Student: The target is a carboxypeptidase-like regulatory domain-containing protein from Paraburkholderia, possibly just one domain of it.

Target sequence: MNKYPLVLEFVGRTDAGNDYLADVPVTISDSHGKDLLSTKSDGPFMLVSLPHGRYVVTATYNGNTRHREVNITGTMHAHEIFAWPM

Starting antibody Fv, with heavy (H:) and light (L:) chains each numbered sequentially: VH: QVQLQQSGPGLVKPSQTLSLTCGISGDSASLYLYFWNWLRQSPSRGLEWLGRTFVYNGIYNDYAVSMKSRITINPDTSRNQFSLQLNSVTPEDTAVYYCARYPSVVTIFGTIVSVVWGRGTLVTVSS VL: QSVLTQPPSASGTPGQRVTISCSGSSSNIGRYKVNWYQQVPGKPPKLLIYYNNNRPSGVSDRFSGSKSGTSASLAISGLQSEDEADYYCEALDGSLRSPVFGGGTKLTVL

This is the structural model for those sequences.
């Protein structure tokens, strides 16, 4: 397991501020487009351990899909926030 | 197997600062992988989450709204430990204090669910 | 004043089935998974049920959990004297951005 996990955060933007989301479908693909995992978030945070490399993280909420390119290294922490209007 | 060992004084005078430390040991234990929490428990209020620290590309702390003005949680990655400081204590802060590691981690091989609690430290706030 | 509401006590006789309720709102149980903890006096809480209805290794299948709407329930079948303990529900709350707990239920085995 890598020392520096990828942190994914899922929020809905509201008039009163950010609201945390759950059951967000997430797909992580490698640099060649191969799907490595597909799951749903259990809550607003998902900690993911990935080997060193480049990945695309895809998350969908209410039919709105967002992508994040991430580079997992042994020297960097990564925190990717997925936000949707509500 | 990860183990949490708490240390700190069991008696604190009102208006002073409560300070506790939680050390992490066992296997390849590291602060970077998980969320590290402080909680407390008293007969009148039950279990309360106080806050957590998370270290990855920075230090990310979250505190319970009721505690924000008085609480500090500090990770120490070089000593593999994290601390709690609660300022301006009153007798209402008397409780058993716990450190705990959770939540789960997703890997390409599946989800690891790991919830580990320290044994607790009774802290009494009294003159 | 816990955010999640549990009955303060519950009781049953050996062999019976007992349920413990946990009531929340759309900002917590309505959105997030529910965990349950068992606490024997003098010891820290122990994870009993995670993500609504899963048992960790070593937890008896007499324990089960469920969730419906903004409420959750812990069921204990075949009640035994060793089940005498305090039980707490827990879930994330999206508005508070933090875990919240029930007030606990003291289970007595008569």
């Amino acid at each position: 397991m890598n020392k520096y996990p990828l942190v994914l955060e899922f929020v809905g933007r509201t008039d009163a501020g950010n609201d945390y989301l759950a059951d967000v479908p997430v797909t992580i693909s490698d640099s060649h487009g191969k799907d490595l995992l597909s799951t749903k978030s259990d809550g607003p945070f998902m900690l993911v351990s990935l080997p060193h490399g480049r990945y695309v993280v895809t998350a969908t909420y209410n039919g709105n899909t967002r992508h994040r390119e991430v580079n997992i290294t042994g020297t960097m922490h990564a925190h990717e926030i997925f936000a949707w209007p509500m | 197997q990860v183990q949490l060992q708490q240390s700190g004084p069991g008696l604190v005078k009102p208006s002073q600062t409560l300070s506790l430390t939680c050390g992490i040991s066992g296997d390849s234990a590291s602060l970077y992988l998980y969320f590290w929490n402080w909680l407390r428990q008293s007969p009148s209020r039950g279990l309360e989450w106080l806050g957590r620290t998370f270290v990855y590309n920075g230090i990310y702390n979250d505190y319970a709204v009721s505690m924000k003005s008085r609480i500090t949680i500090n990770p120490d990655t070089s000593r593999n430990q994290f601390s709690l400081q609660l300022n301006s204590v009153t007798p209402e802060d008397t409780a058993v204090y716990y450190c705990a590691r959770y939540p789960s981690v997703v890997t390409i091989f599946g989800t690891i669910v790991s919830v580990v609690w320290g044994r607790g430290t009774l802290v009494t706030v009294s003159s | 004043q816990s955010v999640l509401t549990q009955p303060p006590s519950a009781s049953g006789t050996p062999g019976q089935r007992v349920t413990i309720s946990c009531s929340g709102s759309s900002s917590n149980i309505g959105r997030y998974k529910v965990n349950w903890y068992q606490q024997v006096p003098g010891k820290p809480p122990k994870l009993l049920i995670y993500y609504n209805n899963n048992r960790p290794s070593g937890v008896s299948d007499r324990f089960s959990g469920s969730k419906s709407g903004t409420s959750a329930s812990l069921a204990i079948s075949g009640l035994q004297s060793e089940d005498e303990a305090d039980y707490y529900c827990e879930a994330l709350d999206g508005s508070l951005r933090s875990p919240v707990f029930g007030g606990g239920t003291k289970l007595t085995v008569l």

Tutor: Every structure and binding effect we discuss is inferred by computation, not observed.

Student: The first trial is H:V115Y, in CDR-H3. The starting design has no reliable pose, so the valine has no known partners. Is predicted binding worse or better with this mutation?

Tutor: Neither; it is about the same. The larger aromatic side chain leaves the pose unresolved, and the starting design remains the incumbent.

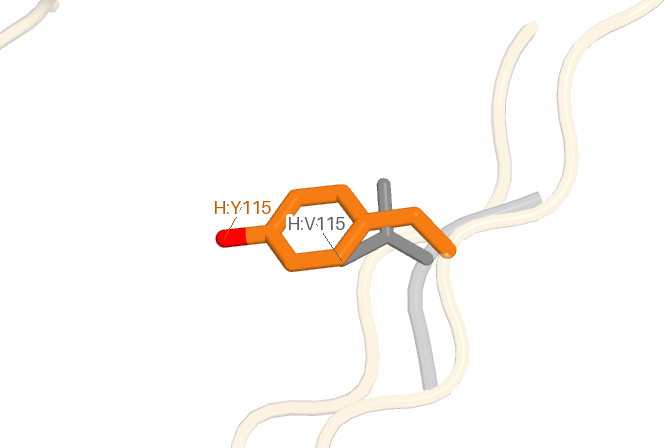
Close-up of H:V115Y with the old binder laid onto the new pose, old side chain gray and new orange; target residues, blue in these views, are too distant to be drawn here. These views use one predicted model apiece and draw its polar contacts as dashes; the discussion ignores those that don't recur across predictions.

Student: Next is H:R52Y/V106N, in CDR-H2 and CDR-H3, again with no contacts to go on. True or false: this strengthens predicted binding.

Tutor: False; it gets weaker, so the pair is dropped. One mutation removes a positive charge and the other makes a hydrophobic side chain polar, but with the pose still uncertain, contacts cannot tell us which matters.

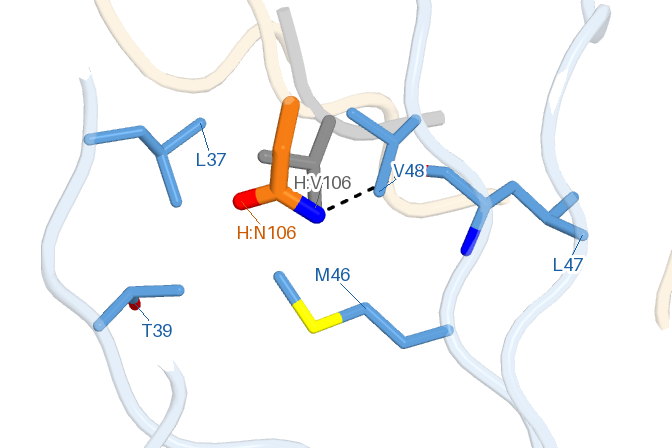
Close-up of H:V106N with target residues L37, T39, M46, L47 and V48.

Student: What would you expect L:S95K to do to binding strength, if anything? The serine is in CDR-L3, with no established partner.

Tutor: Probably nothing; the prediction hardly moves. Adding a long, positively charged side chain yields no dependable pose, and we keep the serine.

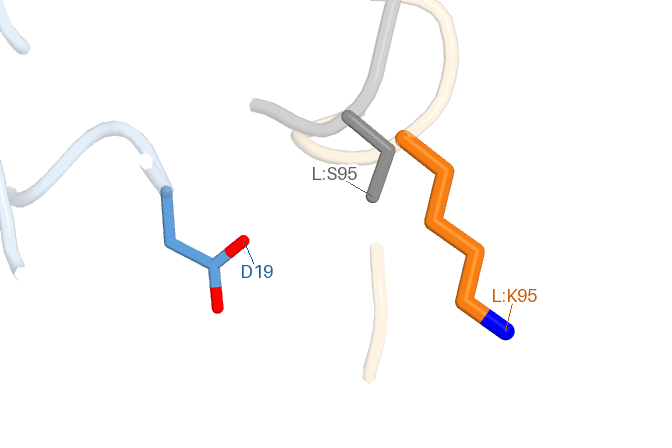
Close-up of L:S95K with target residue D19.

Student: Would L:G94R/R97V be a step backward? Both sit in that same loop, their contacts unknown.

Tutor: No, the predictions suggest something more like standing still. In effect an arginine moves along the loop, and the binder's placement stays unclear. The incumbent is unchanged.

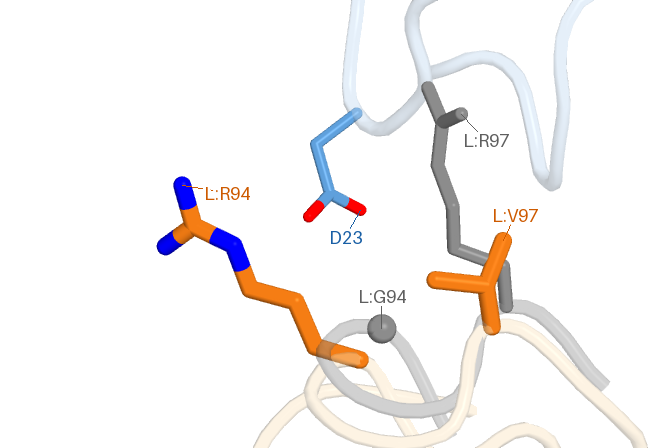
Close-up of L:G94R/R97V with target residue D23, the old binder laid onto the new pose.

Student: If we introduce H:Y56F/I59V in CDR-H2, where neither residue can yet be assigned a contact, should we expect improvement?

Tutor: Yes, improvement is expected, and this becomes the incumbent. A credible pose emerges, with H:F56 resting against the target's strand residues V7 and H79, while H:V59 finds no consistent partner. Removing the tyrosine hydroxyl may let the ring settle against that surface without burying a polar group. The mutations arrive together, though, so neither can claim the credit alone.

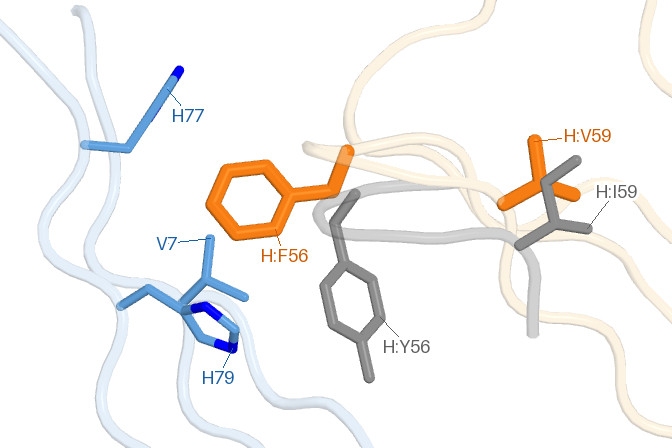
Close-up of H:Y56F/I59V with target residues V7, H77 and H79, the old binder laid onto the new pose.

Student: In this incumbent, H:Y60 in CDR-H2 lies against the target's Y20 and F45, and L:Y32 in CDR-L1 against its D23. Is modelled binding worse or better with H:Y60D/L:Y32D?

Tutor: Far worse, and the pose is no longer trustworthy. Aspartate is a poor substitute for a ring among aromatic neighbors, and on the light chain it would put a negative charge near the target's acidic D23. Either or both could be responsible. The tyrosines stay.

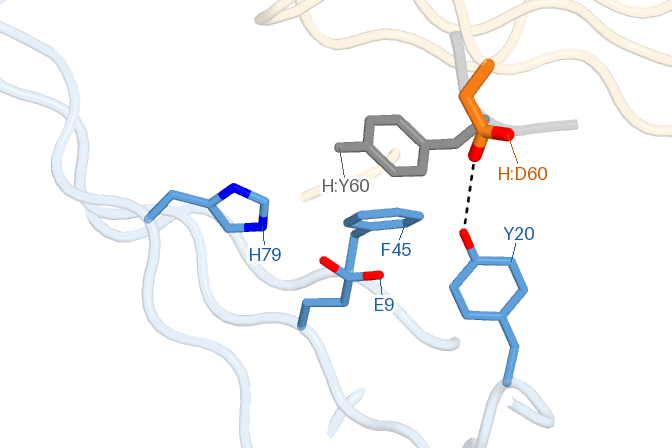
Close-up of H:Y60D with target residues E9, Y20, F45 and H79.

Student: H:F35, in CDR-H1, only grazes the target's F45. True or false: H:F35R strengthens predicted binding.

Tutor: True, it improves. H:R35 forms a salt bridge with D42, in a target loop. The ring apparently contributes little, whereas arginine has the reach and charge to pair with that carboxylate. The mutation joins the incumbent.

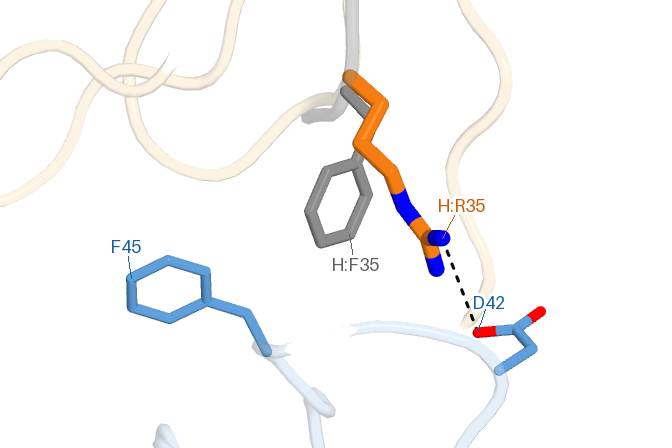
Close-up of H:F35R with target residues D42 and F45.

Student: L:L92, in CDR-L3, leans on that same D42. What would you expect from L:L92K?

Tutor: It probably weakens binding. The modelled lysine hydrogen-bonds to the backbone of D42 instead of forming a salt bridge, and H:F54 gains contact with the target's L47. Those gains don't explain the decline. Perhaps, with H:R35 already pairing with the acid, another positive charge cannot repay the loss of leucine's fit. We keep the leucine.

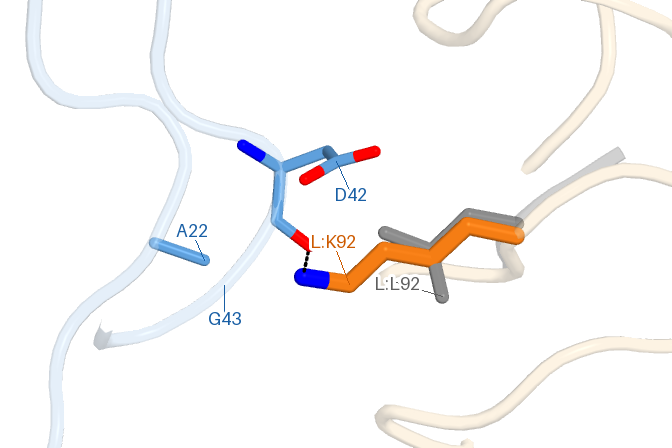
Close-up of L:L92K with target residues A22, D42 and G43.

Student: Back to H:F56, which sits against the target's V7 and H79. Would H:F56M be a step backward?

Tutor: Yes, predicted binding worsens greatly, and it is rejected. Methionine still reaches both residues, and H:F54 picks up V7. But H:L33 loses the target's L47, L:R31 loses its salt bridge to D23, and L:L92 loses D42. I infer that a rigid, nonpolar ring helps hold the whole binder in position, which a flexible chain may fail to do even while touching the same neighbors.

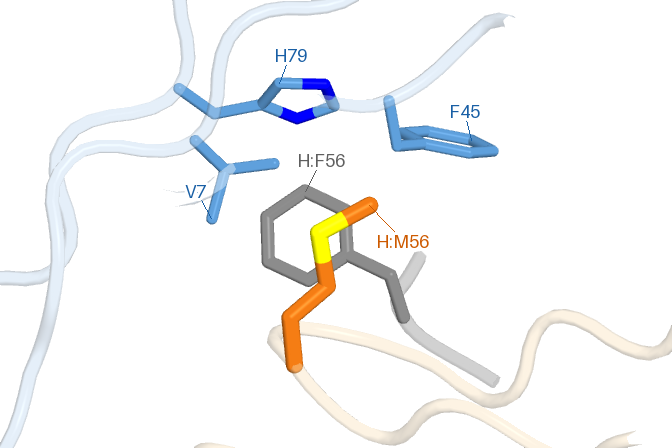
Close-up of H:F56M with target residues V7, F45 and H79.

Student: H:R35 has its salt bridge with the target's D42, while H:S114 in CDR-H3 has no regular partner. With H:R35F/S114D, should we expect the binder to improve?

Tutor: No, expect a decline. The salt bridge goes, and neither new side chain keeps hold of the target. That agrees with the earlier gain from arginine at this position, although the aspartate may also contribute. The incumbent stands.

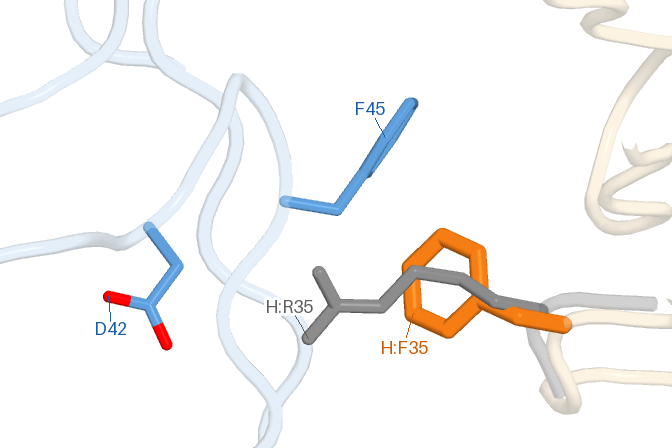
Close-up of H:R35F with target residues D42 and F45.

Student: H:L33 in CDR-H1 nestles against the target's V7, L47 and H77, and H:N57 in CDR-H2 just brushes its H79. Is predicted binding worse or better with H:L33G/N57R?

Tutor: Much worse, with no convincing pose left, so both are discarded. Glycine removes a side chain from a largely hydrophobic patch and makes the loop more flexible. That is a plausible cause, but the bulky, charged arginine could be disruptive too.

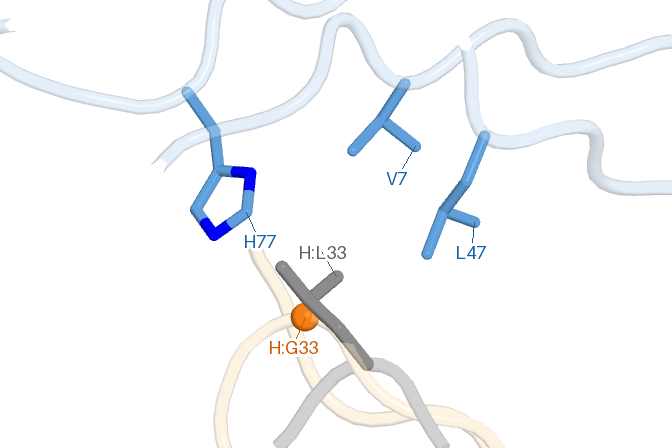
Close-up of H:L33G with target residues V7, L47 and H77.

Student: In CDR-H3, H:V105 rests on the target's L47 and S49, and H:I108 lightly contacts its L36, L37, S49 and L50. True or false: H:V105T/I108L strengthens modelled binding.

Tutor: False; it weakens. H:L108 sits more firmly, against the target's L36, L50 and P51, but H:T105 only skims L47 and S49. Threonine is shaped like valine with a hydroxyl replacing a methyl, which may suit L47 poorly. We cannot separate the two effects, and neither mutation is kept.

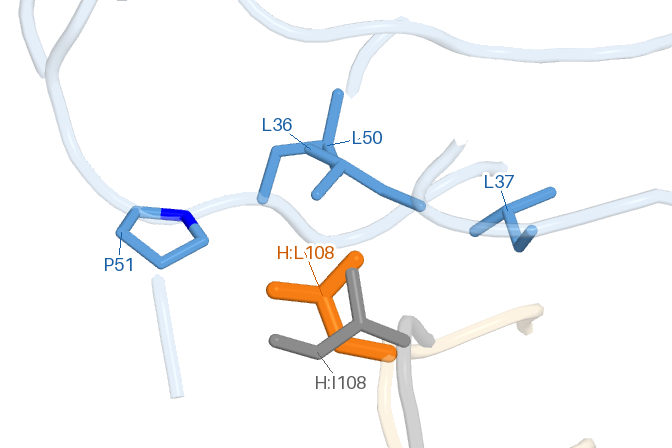
Close-up of H:I108L with target residues L36, L37, L50 and P51.

Student: H:P103, also in CDR-H3, makes no lasting contact with the target. What would you expect H:P103I to do, if anything?

Tutor: Probably strengthen binding, and by a large margin. Isoleucine reaches the target's M1 and L47, extending the hydrophobic cluster that H:L33 and H:V105 form around L47. Releasing proline's backbone constraint may help the loop fit as well. This is the new incumbent.

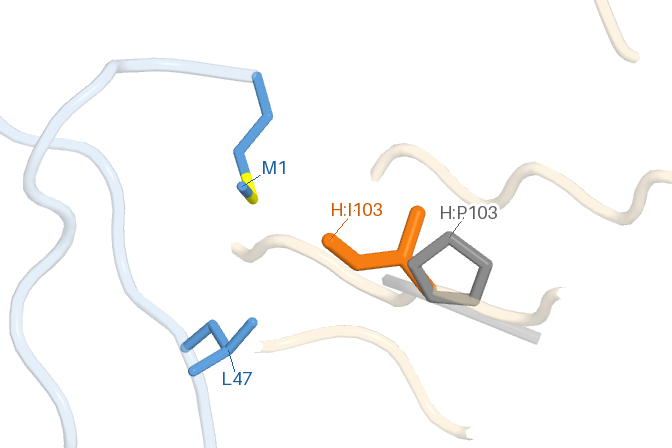
Close-up of H:P103I with target residues M1 and L47.

Student: L:R31, in CDR-L1, forms a salt bridge with the target's D23. Would L:R31K be a step backward?

Tutor: No, predicted binding more or less holds level. Lysine preserves the bridge, though L:L92 loses touch with the target's D42. The positive charge seems to matter more than which side chain supplies it. With nothing gained, the arginine stays.

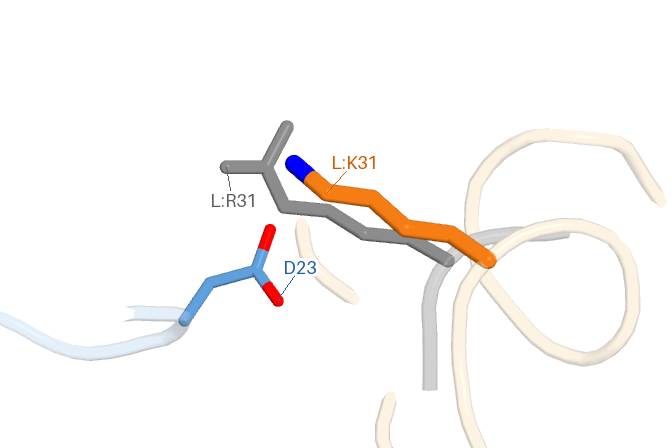
Close-up of L:R31K with target residue D23.

Student: H:Y34, in CDR-H1, has no persistent target contact. If we introduce H:Y34D, should we expect improvement?

Tutor: No, a decline is expected. The aspartate makes a salt bridge with the target's K3 and a hydrogen bond to its Y4. Meanwhile H:I103 and H:V105 both lose the target's L47, and H:F56 loses H77. The new polar contacts seem to come at the expense of more valuable packing, or the tyrosine may support the binder's own loops. It is retained.

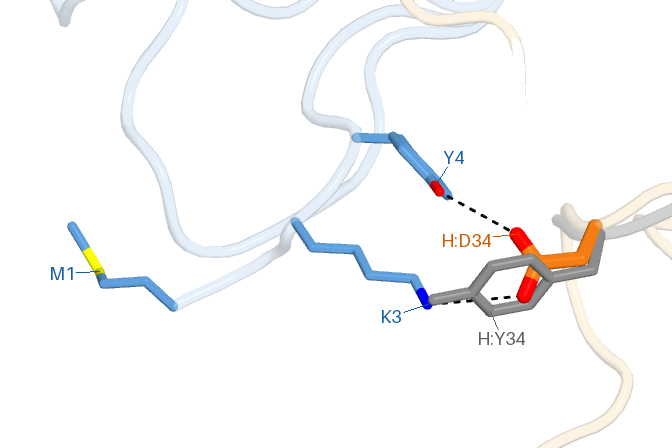
Close-up of H:Y34D with target residues M1, K3 and Y4.

Student: Which design comes out best overall?

Tutor: The one carrying H:F35R/Y56F/I59V/P103I, with the light chain unchanged. It is predicted to bind far better than the start, and its modelled interface is confident.

Its sequence is: VH: QVQLQQSGPGLVKPSQTLSLTCGISGDSASLYLYRWNWLRQSPSRGLEWLGRTFVFNGVYNDYAVSMKSRITINPDTSRNQFSLQLNSVTPEDTAVYYCARYISVVTIFGTIVSVVWGRGTLVTVSS VL: QSVLTQPPSASGTPGQRVTISCSGSSSNIGRYKVNWYQQVPGKPPKLLIYYNNNRPSGVSDRFSGSKSGTSASLAISGLQSEDEADYYCEALDGSLRSPVFGGGTKLTVL

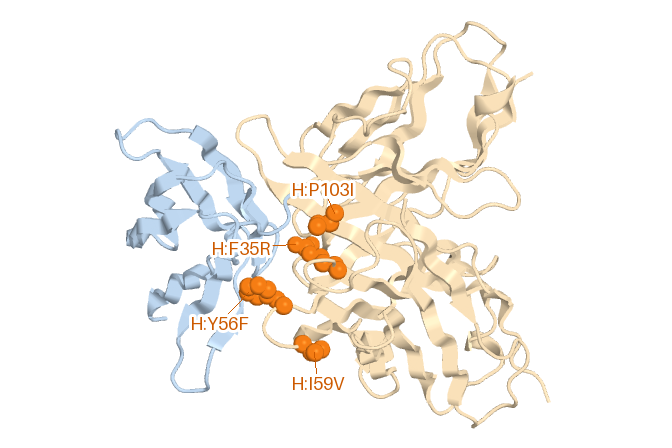
The whole final complex, target pale blue and binder pale orange, with side chains that differ from the start as orange spheres.

Student: So what does this target want from a binder?

Tutor: The predictions favor hydrophobic coverage of its strands, especially around L47. Aliphatic side chains at H:L33, H:I103 and H:V105 converge there, and between them also reach the target's M1, P5, S49 and H77. H:V106 lies against the target's L37, T39, M46 and V48, and hydrogen-bonds backbone to backbone with L47 and S49, much like an added strand.

They also favor aromatic rings in CDR-H2: phenylalanine at H:56 against the target's V7, H77 and H79, with H:F54 and H:Y60 on its F45. The target's acids call for positive partners, arginine at H:35 for D42 and arginine or lysine at L:31 for D23, while L:92 does better as leucine than as lysine.

They disfavor replacing the H:56 ring with a flexible chain and, on the less certain evidence of paired mutations, stripping away the hydrophobic side chains or making them polar. Above all, they argue against adding a salt bridge or hydrogen bond at the cost of the packing around the target's L47.